A nanobody against a Piscirickettsia response regulator

The target is a response regulator of citrate/malate metabolism from Piscirickettsia, or possibly one domain of it. The site spans a beta strand and neighbouring helices and loops, mixing hydrophobic and charged residues.

Target sequence: MKTIIFIESDKDDAKVFQEVFNQSKTIDCKLLIEDNAEEVFQLLSNGVIEVDLLVLDMSQRKINPHCLLKKIKDDLKEDCPYILVMGESIAELSVESAYREGADCYLIKPEITSRYQEIIYHLENYLVEKKQIPAELNLIDQHKNIA

Starting nanobody: QVQLVESGGGSVQAGGSLRLSCAASGNISDIDTVGWFRQAPGKEREGVAALRTYHGRTYYADSVKGRFTVSLDNAKNTVYLQMNSLKPEDTALYYCAALRLEEVEGYRTLHYTIYWGQGTQVTVSA

Co-folded model of the target and the binder:
């Protein structure tokens, strides 16, 4: 059983993600949806909850979660979930900042249902079938050779 | 549906030991994680130790690794925190916590509920 947590404060976007996720036919994945990033990060870092993949929407964050991502990576090490960040900016500094703090994937937040379908398809294949998320979807892969 | 009552707090000299207990009433067998948090005056609540009931794996904050041990006695529905080599920095109100994961109405979506105890004070003198 694989668990995805989606951290999203926008109730409409959370609902769209949930509905698209529930329409998948054959998947051994479960979804948590939460709106409080700081609480979720504390629970993850302290081992109270365990997930295999974390999706963080940074588009409307009032709190800077970058330091918390680094803490999760340091605390959990090999048990750390795959970390995907949804942002609003393609700027190299935003993508580089997410990567340095521990994100494994950075993509632009979807604005339509079909883009959520595409993303969820790849997340589930990554978790269940161990297929890598395509490099053209992951802005960090486009920047990997910068360091 | 789950009630948690902590006990075992008190005052102790640095280097001493205390054992906290957390008695659970209700159906603790369906709890996914039990653990301990603490809050010192003027600071945010932080996790201290956790135990995953499914596979028994434990987690500890770096500041307490090697000194604290979390355990669960299923027969007594009681969570313990053994605290050794106590330091003044360990002074705080200690809370027991239990987390339940539930599926929402036959879907693949989970929801968690966290149950908190009222806390027990631990004071460590230099």
């Amino acid at each position: 059983m694989k668990t995805i947590i989606f951290i999203e404060s926008d109730k409409d976007d959370a609902k769209v993600f949930q509905e698209v996720f529930n329409q998948s036919k054959t998947i051994d994945c479960k979804l948590l949806i939460e709106d409080n990033a700081e609480e979720v990060f504390q629970l993850l870092s302290n081992g109270v909850i365990e997930v295999d993949l974390l999706v963080l929407d940074m588009s409307q964050r009032k709190i800077n979660p970058h330091c918390l991502l680094k803490k999760i990576k340091d605390d959990l090490k090999e048990d750390c979930p795959y970390i995907l960040v949804m942002g609003e900016s393609i700027a190299e500094l935003s993508v580089e900042s997410a990567y340095r703090e521990g994100a494994d994937c950075y993509l632009i937040k979807p604005e339509i249902t079909s883009r959520y379908q595409e993303i969820i398809y790849h997340l589930e294949n990554y978790l269940v079938e161990k297929k890598q998320i395509p490099a053209e979807l992951n802005l960090i892969d486009q920047h990997k050779n910068i360091a | 549906q789950v009630q948690l009552v902590e006990s075992g707090g008190g005052s102790v000299q640095a280097g001493g030991s205390l054992r906290l207990s957390c008695a659970a009433s209700g159906n603790i067998s369906d709890i996914d994680t039990v653990g301990w948090f603490r809050q010192a005056p003027g600071k945010e609540r932080e996790g201290v130790a956790a135990l995953r009931t499914y596979h028994g794996r434990t987690y500890y904050a770096d500041s307490v690794k090697g000194r604290f041990t979390v355990s669960l006695d299923n027969a007594k529905n009681t969570v313990y925190l053994q605290m050794n080599s106590l330091k003044p920095e360990d002074t705080a109100l200690y809370y027991c916590a239990a987390l339940r994961l539930e599926e929402v109405e036959g879907y693949r979506t989970l929801h968690y509920t966290i149950y908190w105890g009222q806390g027990t004070q631990v004071t460590v003198s230099a």

Every structure here, like every gain, loss or tie, is computed rather than measured. Numbering runs sequentially along each chain, without an antibody scheme. Each variant is made from, and compared with, the best binder so far, called the parent sequence.

Does Y to P at position 59 improve predicted binding? In the binder's CDR2 loop, Y59 rests against target G47.

Result: No, predicted binding is about the same. Proline also touches G47, so the aromatic ring seems dispensable in this setting. The parent sequence keeps Y59.

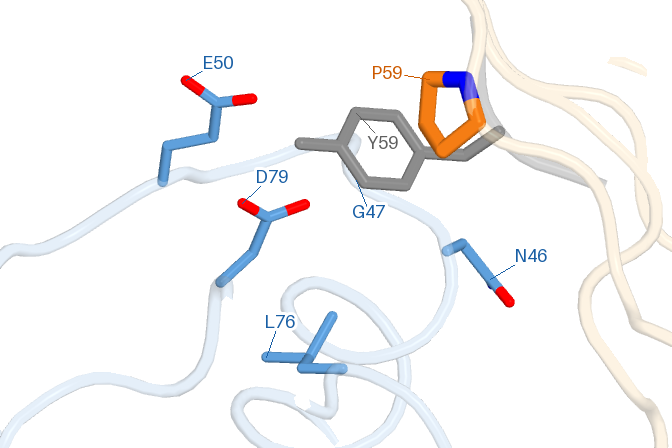
Y to P at position 59 near target G47 and E50, with the old side chain gray, the new one orange and target residues blue. Throughout, dashed lines are the polar contacts of just the one model drawn; a bond that most other predictions lack is treated as absent in the text.

How does Y to K at position 112 affect predicted affinity? This CDR3 tyrosine lies against target E34 and L43 and hydrogen-bonds to E39.

Result: Predicted affinity falls sharply, and the binder cannot be placed reliably. Nearby acids might seem to welcome lysine, but its charge apparently cannot replace the ring's broad packing surface.

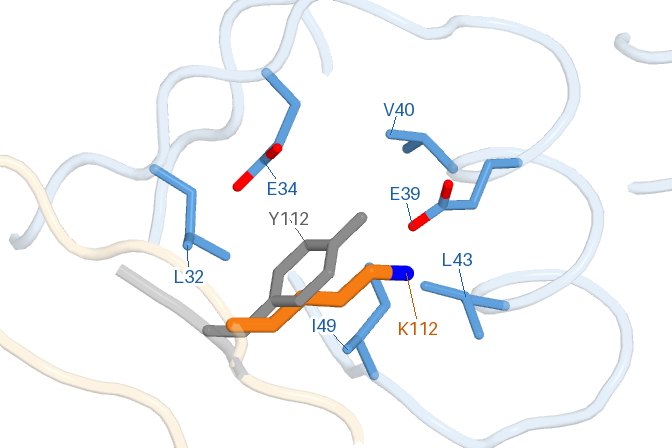
Y to K at position 112, overlaid on the earlier pose, with target E34, E39 and L43.

True or false: A to G at position 50, together with L to P at position 110, loosens predicted binding? Binder A50 in CDR2 grazes target N46, G47 and V48. Binder L110 in CDR3 contacts target K30 and L32 and pairs its backbone with L31.

Result: True, predicted binding is far weaker, with no dependable pose. Proline lacks an amide hydrogen and could disrupt the backbone pairing, although the glycine may share the blame.

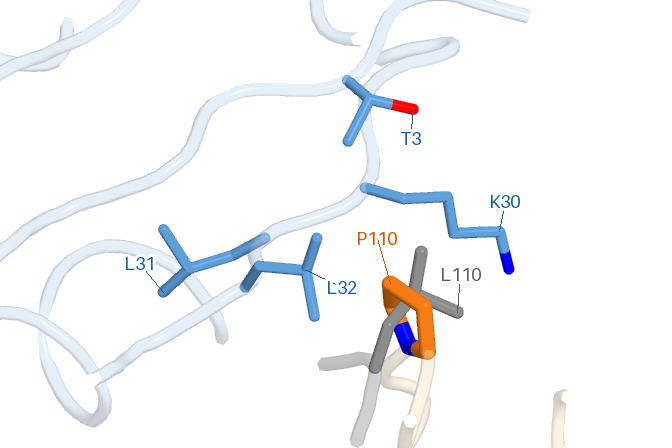
L to P at position 110, overlaid on the earlier pose, with target K30, L31 and L32.

Can you tell whether R to W at position 108 loses or gains predicted affinity? This CDR3 arginine hydrogen-bonds to the target backbone at F21 and C29, touches F21 and S24, and forms a salt bridge with E124. Its own backbone pairs with target L31.

Result: It loses a great deal of predicted affinity, and no convincing complex emerges. A rigid, neutral ring probably cannot reproduce arginine's reach, charge and hydrogen bonding.

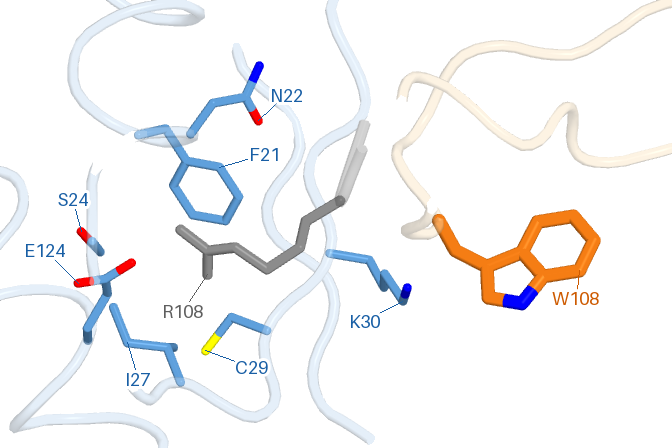
R to W at position 108, overlaid on the earlier pose, with target F21, C29 and E124.

Does E to D at position 103, with R to Y at position 108, weaken or strengthen the modelled association? Binder E103 in CDR3 forms a salt bridge with target K30, as binder R108 does with target E124.

Result: It greatly weakens the modelled association, leaving the pose uncertain. Losing arginine is a plausible cause, but the shorter acid's effect cannot be separated out.

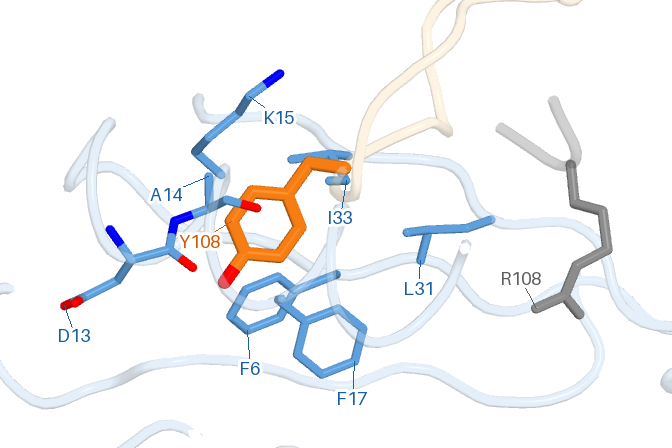
R to Y at position 108, overlaid on the earlier pose, with target F17, L31 and I33.

Is T to E at position 33 an improvement in predicted binding? This CDR1 threonine sits against target V48 and hydrogen-bonds to its backbone.

Result: No, it is a predicted regression, without a trustworthy pose. A longer, charged side chain probably fits poorly against valine.

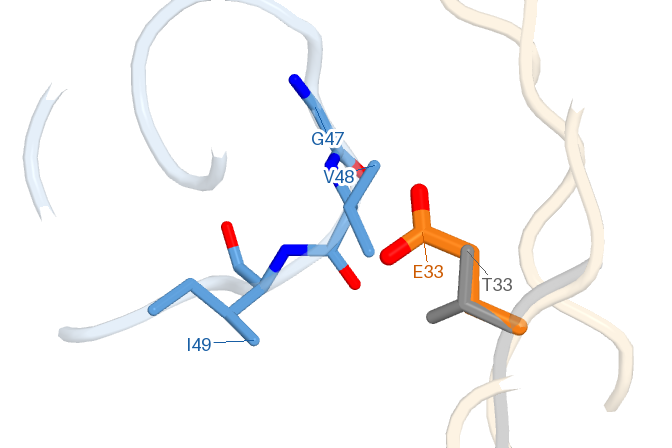
T to E at position 33, overlaid on the earlier pose, with target G47, V48 and I49.

What does H to M at position 55 do to predicted affinity? This CDR2 histidine only brushes target E50.

Result: There is no discernible effect on predicted affinity. Methionine finds no lasting contact, suggesting a peripheral position, though binder R108 gains a hydrogen bond to target S24. The starting design remains the parent sequence.

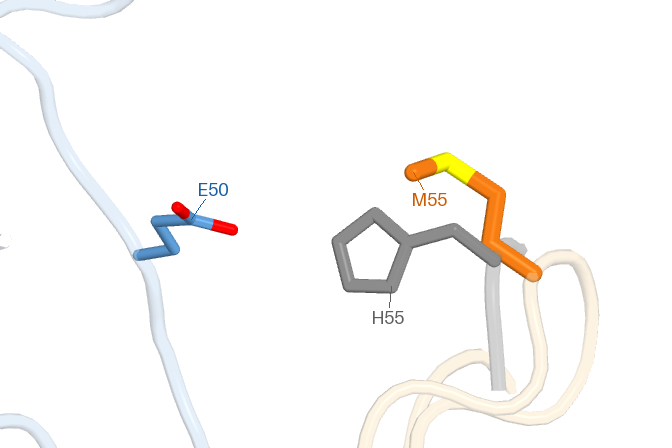
H to M at position 55, with target E50.

True or false: Y to G at position 107 makes predicted binding less tight? This CDR3 tyrosine leans on target N22.

Result: False, predicted binding is tighter, and this variant becomes the parent sequence. The glycine backbone hydrogen-bonds to target K30. Glycine permits backbone angles that other residues resist, which may let the loop settle against the strand.

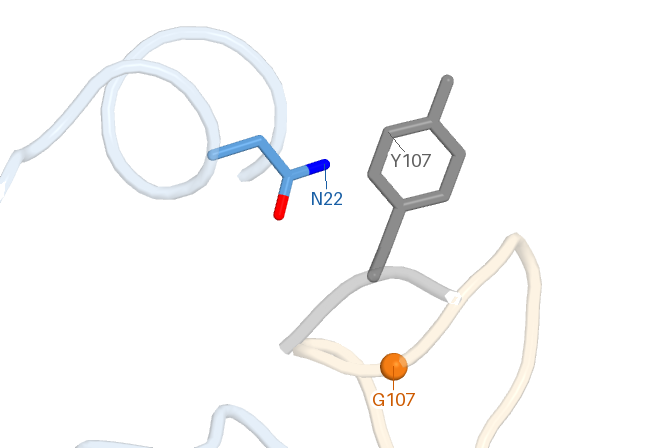
Y to G at position 107, with target N22.

Would you expect A to T at position 50 to lose or gain affinity? The CDR2 alanine makes only glancing contact with target N46, G47 and V48.

Result: It gains predicted affinity, and the change is carried forward. Threonine hydrogen-bonds to the backbone of target N46, while binder R52 loses its bond to target G47. The added hydroxyl seems well placed to reach a backbone that alanine's methyl group cannot bond to.

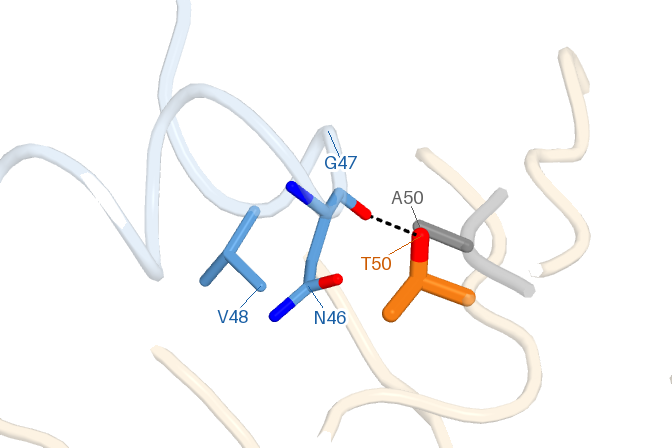
A to T at position 50, with target N46, G47 and V48.

Does R to E at position 108 weaken or strengthen the modelled association? The arginine currently bonds to the target backbone at F21, S24, C29 and L31, and pairs with E124.

Result: It weakens the modelled association. Glutamate keeps the L31 backbone pairing, touches target N22 and forms a salt bridge with K25, while binder Y112 loses contact with target I49. The new charge pair apparently cannot repay the loss of arginine's network.

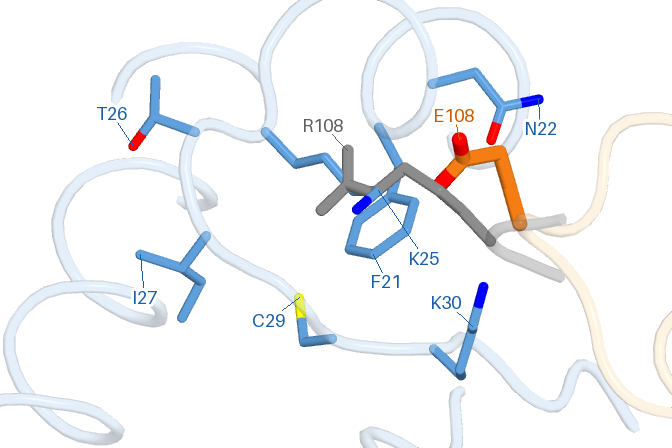
R to E at position 108, with target F21, N22 and K25.

Does Y to E at position 112 improve predicted binding? In the parent sequence, the ring lies against target E34, L43 and I49.

Result: No, it is a large predicted regression. Glutamate sits beside target E34, where like charges probably repel, and the hydrophobic contacts disappear. Binder R108 and T109 also lose hydrogen bonds to target C29 and Q18, respectively. Since lysine fares badly too, this position seems to need uncharged bulk.

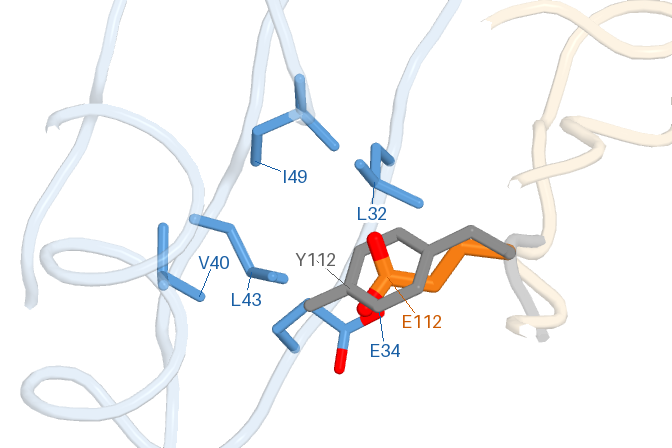
Y to E at position 112, with target E34, L43 and I49.

How does E to P at position 103 affect predicted affinity? This CDR3 glutamate pairs with the positive charge of target K30.

Result: Predicted affinity decreases. Proline makes no persistent target contact. Binder T109 gains packing against target Q18, and binder Y112 trades contact with target I49 for a hydrogen bond to E39. The lost salt bridge or a stiffer loop could explain the decline.

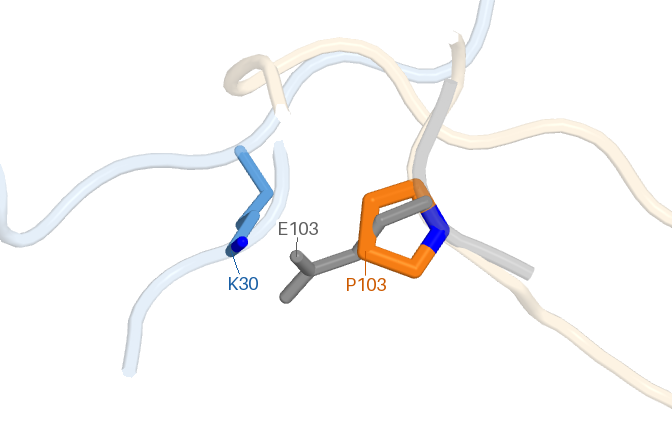
E to P at position 103, with target K30.

True or false: R to H at position 52, with T to Q at position 109, loosens predicted binding? Binder R52 in CDR2 now bonds to the backbone of target V48 and touches E50. Binder T109 in CDR3 hydrogen-bonds to target Q18.

Result: False, predicted binding is tighter, and both changes enter the parent sequence. Histidine bonds to the backbone of target G47 and still touches E50, which gains a hydrogen bond from binder Y59. Glutamine keeps the Q18 bond and adds packing there. The fit may improve at either site, so neither change can take the credit alone.

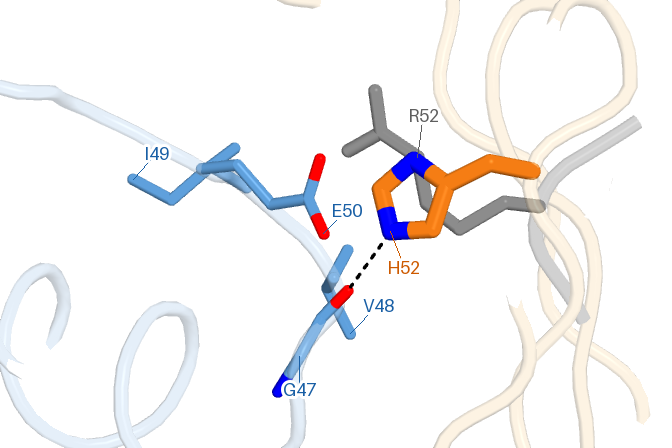
R to H at position 52, with target G47, V48 and E50.

Can you say whether L to Y at position 110 loses or gains predicted affinity? The leucine nestles against target K30 and L32, its backbone paired with L31.

Result: It loses predicted affinity. Tyrosine preserves those contacts, and binder Y112 gains contacts with target E39, but the salt bridge from binder E103 to target K30 disappears. The larger ring may crowd that charge pair.

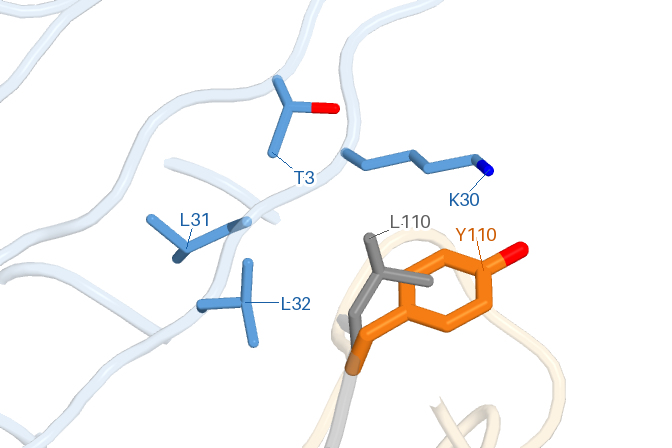
L to Y at position 110, with target K30, L31 and L32.

Does R to G at position 108 weaken or strengthen the modelled association? Here the arginine engages the target backbone at F21, S24, T26 and L31, along with the charge of E124.

Result: It greatly weakens the modelled association, and the binder shifts. Glycine merely skims target E34 and D35. Binder T33 and F37 leave target V48, and binder T50 loses its bond to target N46. New contacts, including a salt bridge from binder D32 to target K30, do not appear to compensate. Arginine probably anchors the whole pose.

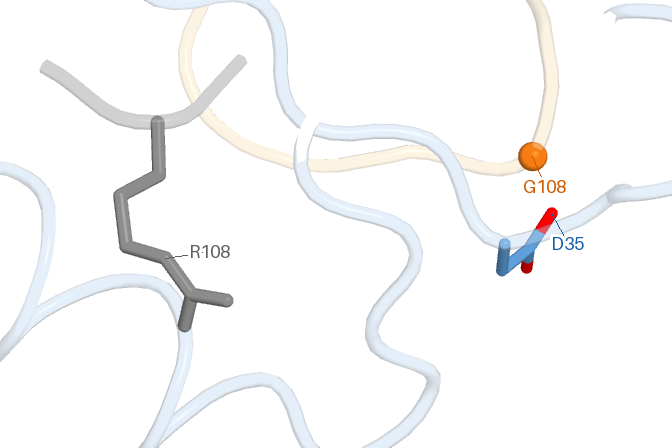
R to G at position 108, with the earlier binder overlaid on the new pose, and target D35.

The best design combines A to T at position 50, R to H at position 52, Y to G at position 107 and T to Q at position 109. Its predicted binding is far better than that of the starting nanobody, and its interface is modelled with moderate confidence.

Final sequence: QVQLVESGGGSVQAGGSLRLSCAASGNISDIDTVGWFRQAPGKEREGVATLHTYHGRTYYADSVKGRFTVSLDNAKNTVYLQMNSLKPEDTALYYCAALRLEEVEGGRQLHYTIYWGQGTQVTVSA

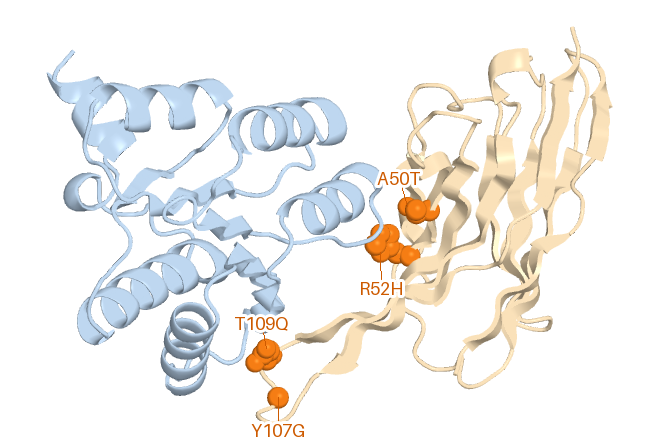
The final complex, with the target pale blue, the binder pale orange and side chains that differ from the start as orange spheres.

What, then, does this target want? Along its strand and adjoining helices, the predictions favor a CDR3 with arginine at 108 to reach the target backbone and E124, and tyrosine at 112 to cover target L32, E34, L43 and I49. Around target K30, they favor binder glutamate at 103, flexible glycine at 107 and leucine at 110.

Against the target stretch from N46 to E50, they favor small hydrogen-bonding threonines at binder positions 33 and 50. Histidine at 52 is favored together with glutamine at 109, while positions 55 and 59 each tolerate the substitution tried in the starting design. The predictions argue against replacing binder R108, putting a charge at 112 or glutamate at 33, placing proline at 103, and using tyrosine or, less certainly, proline at 110.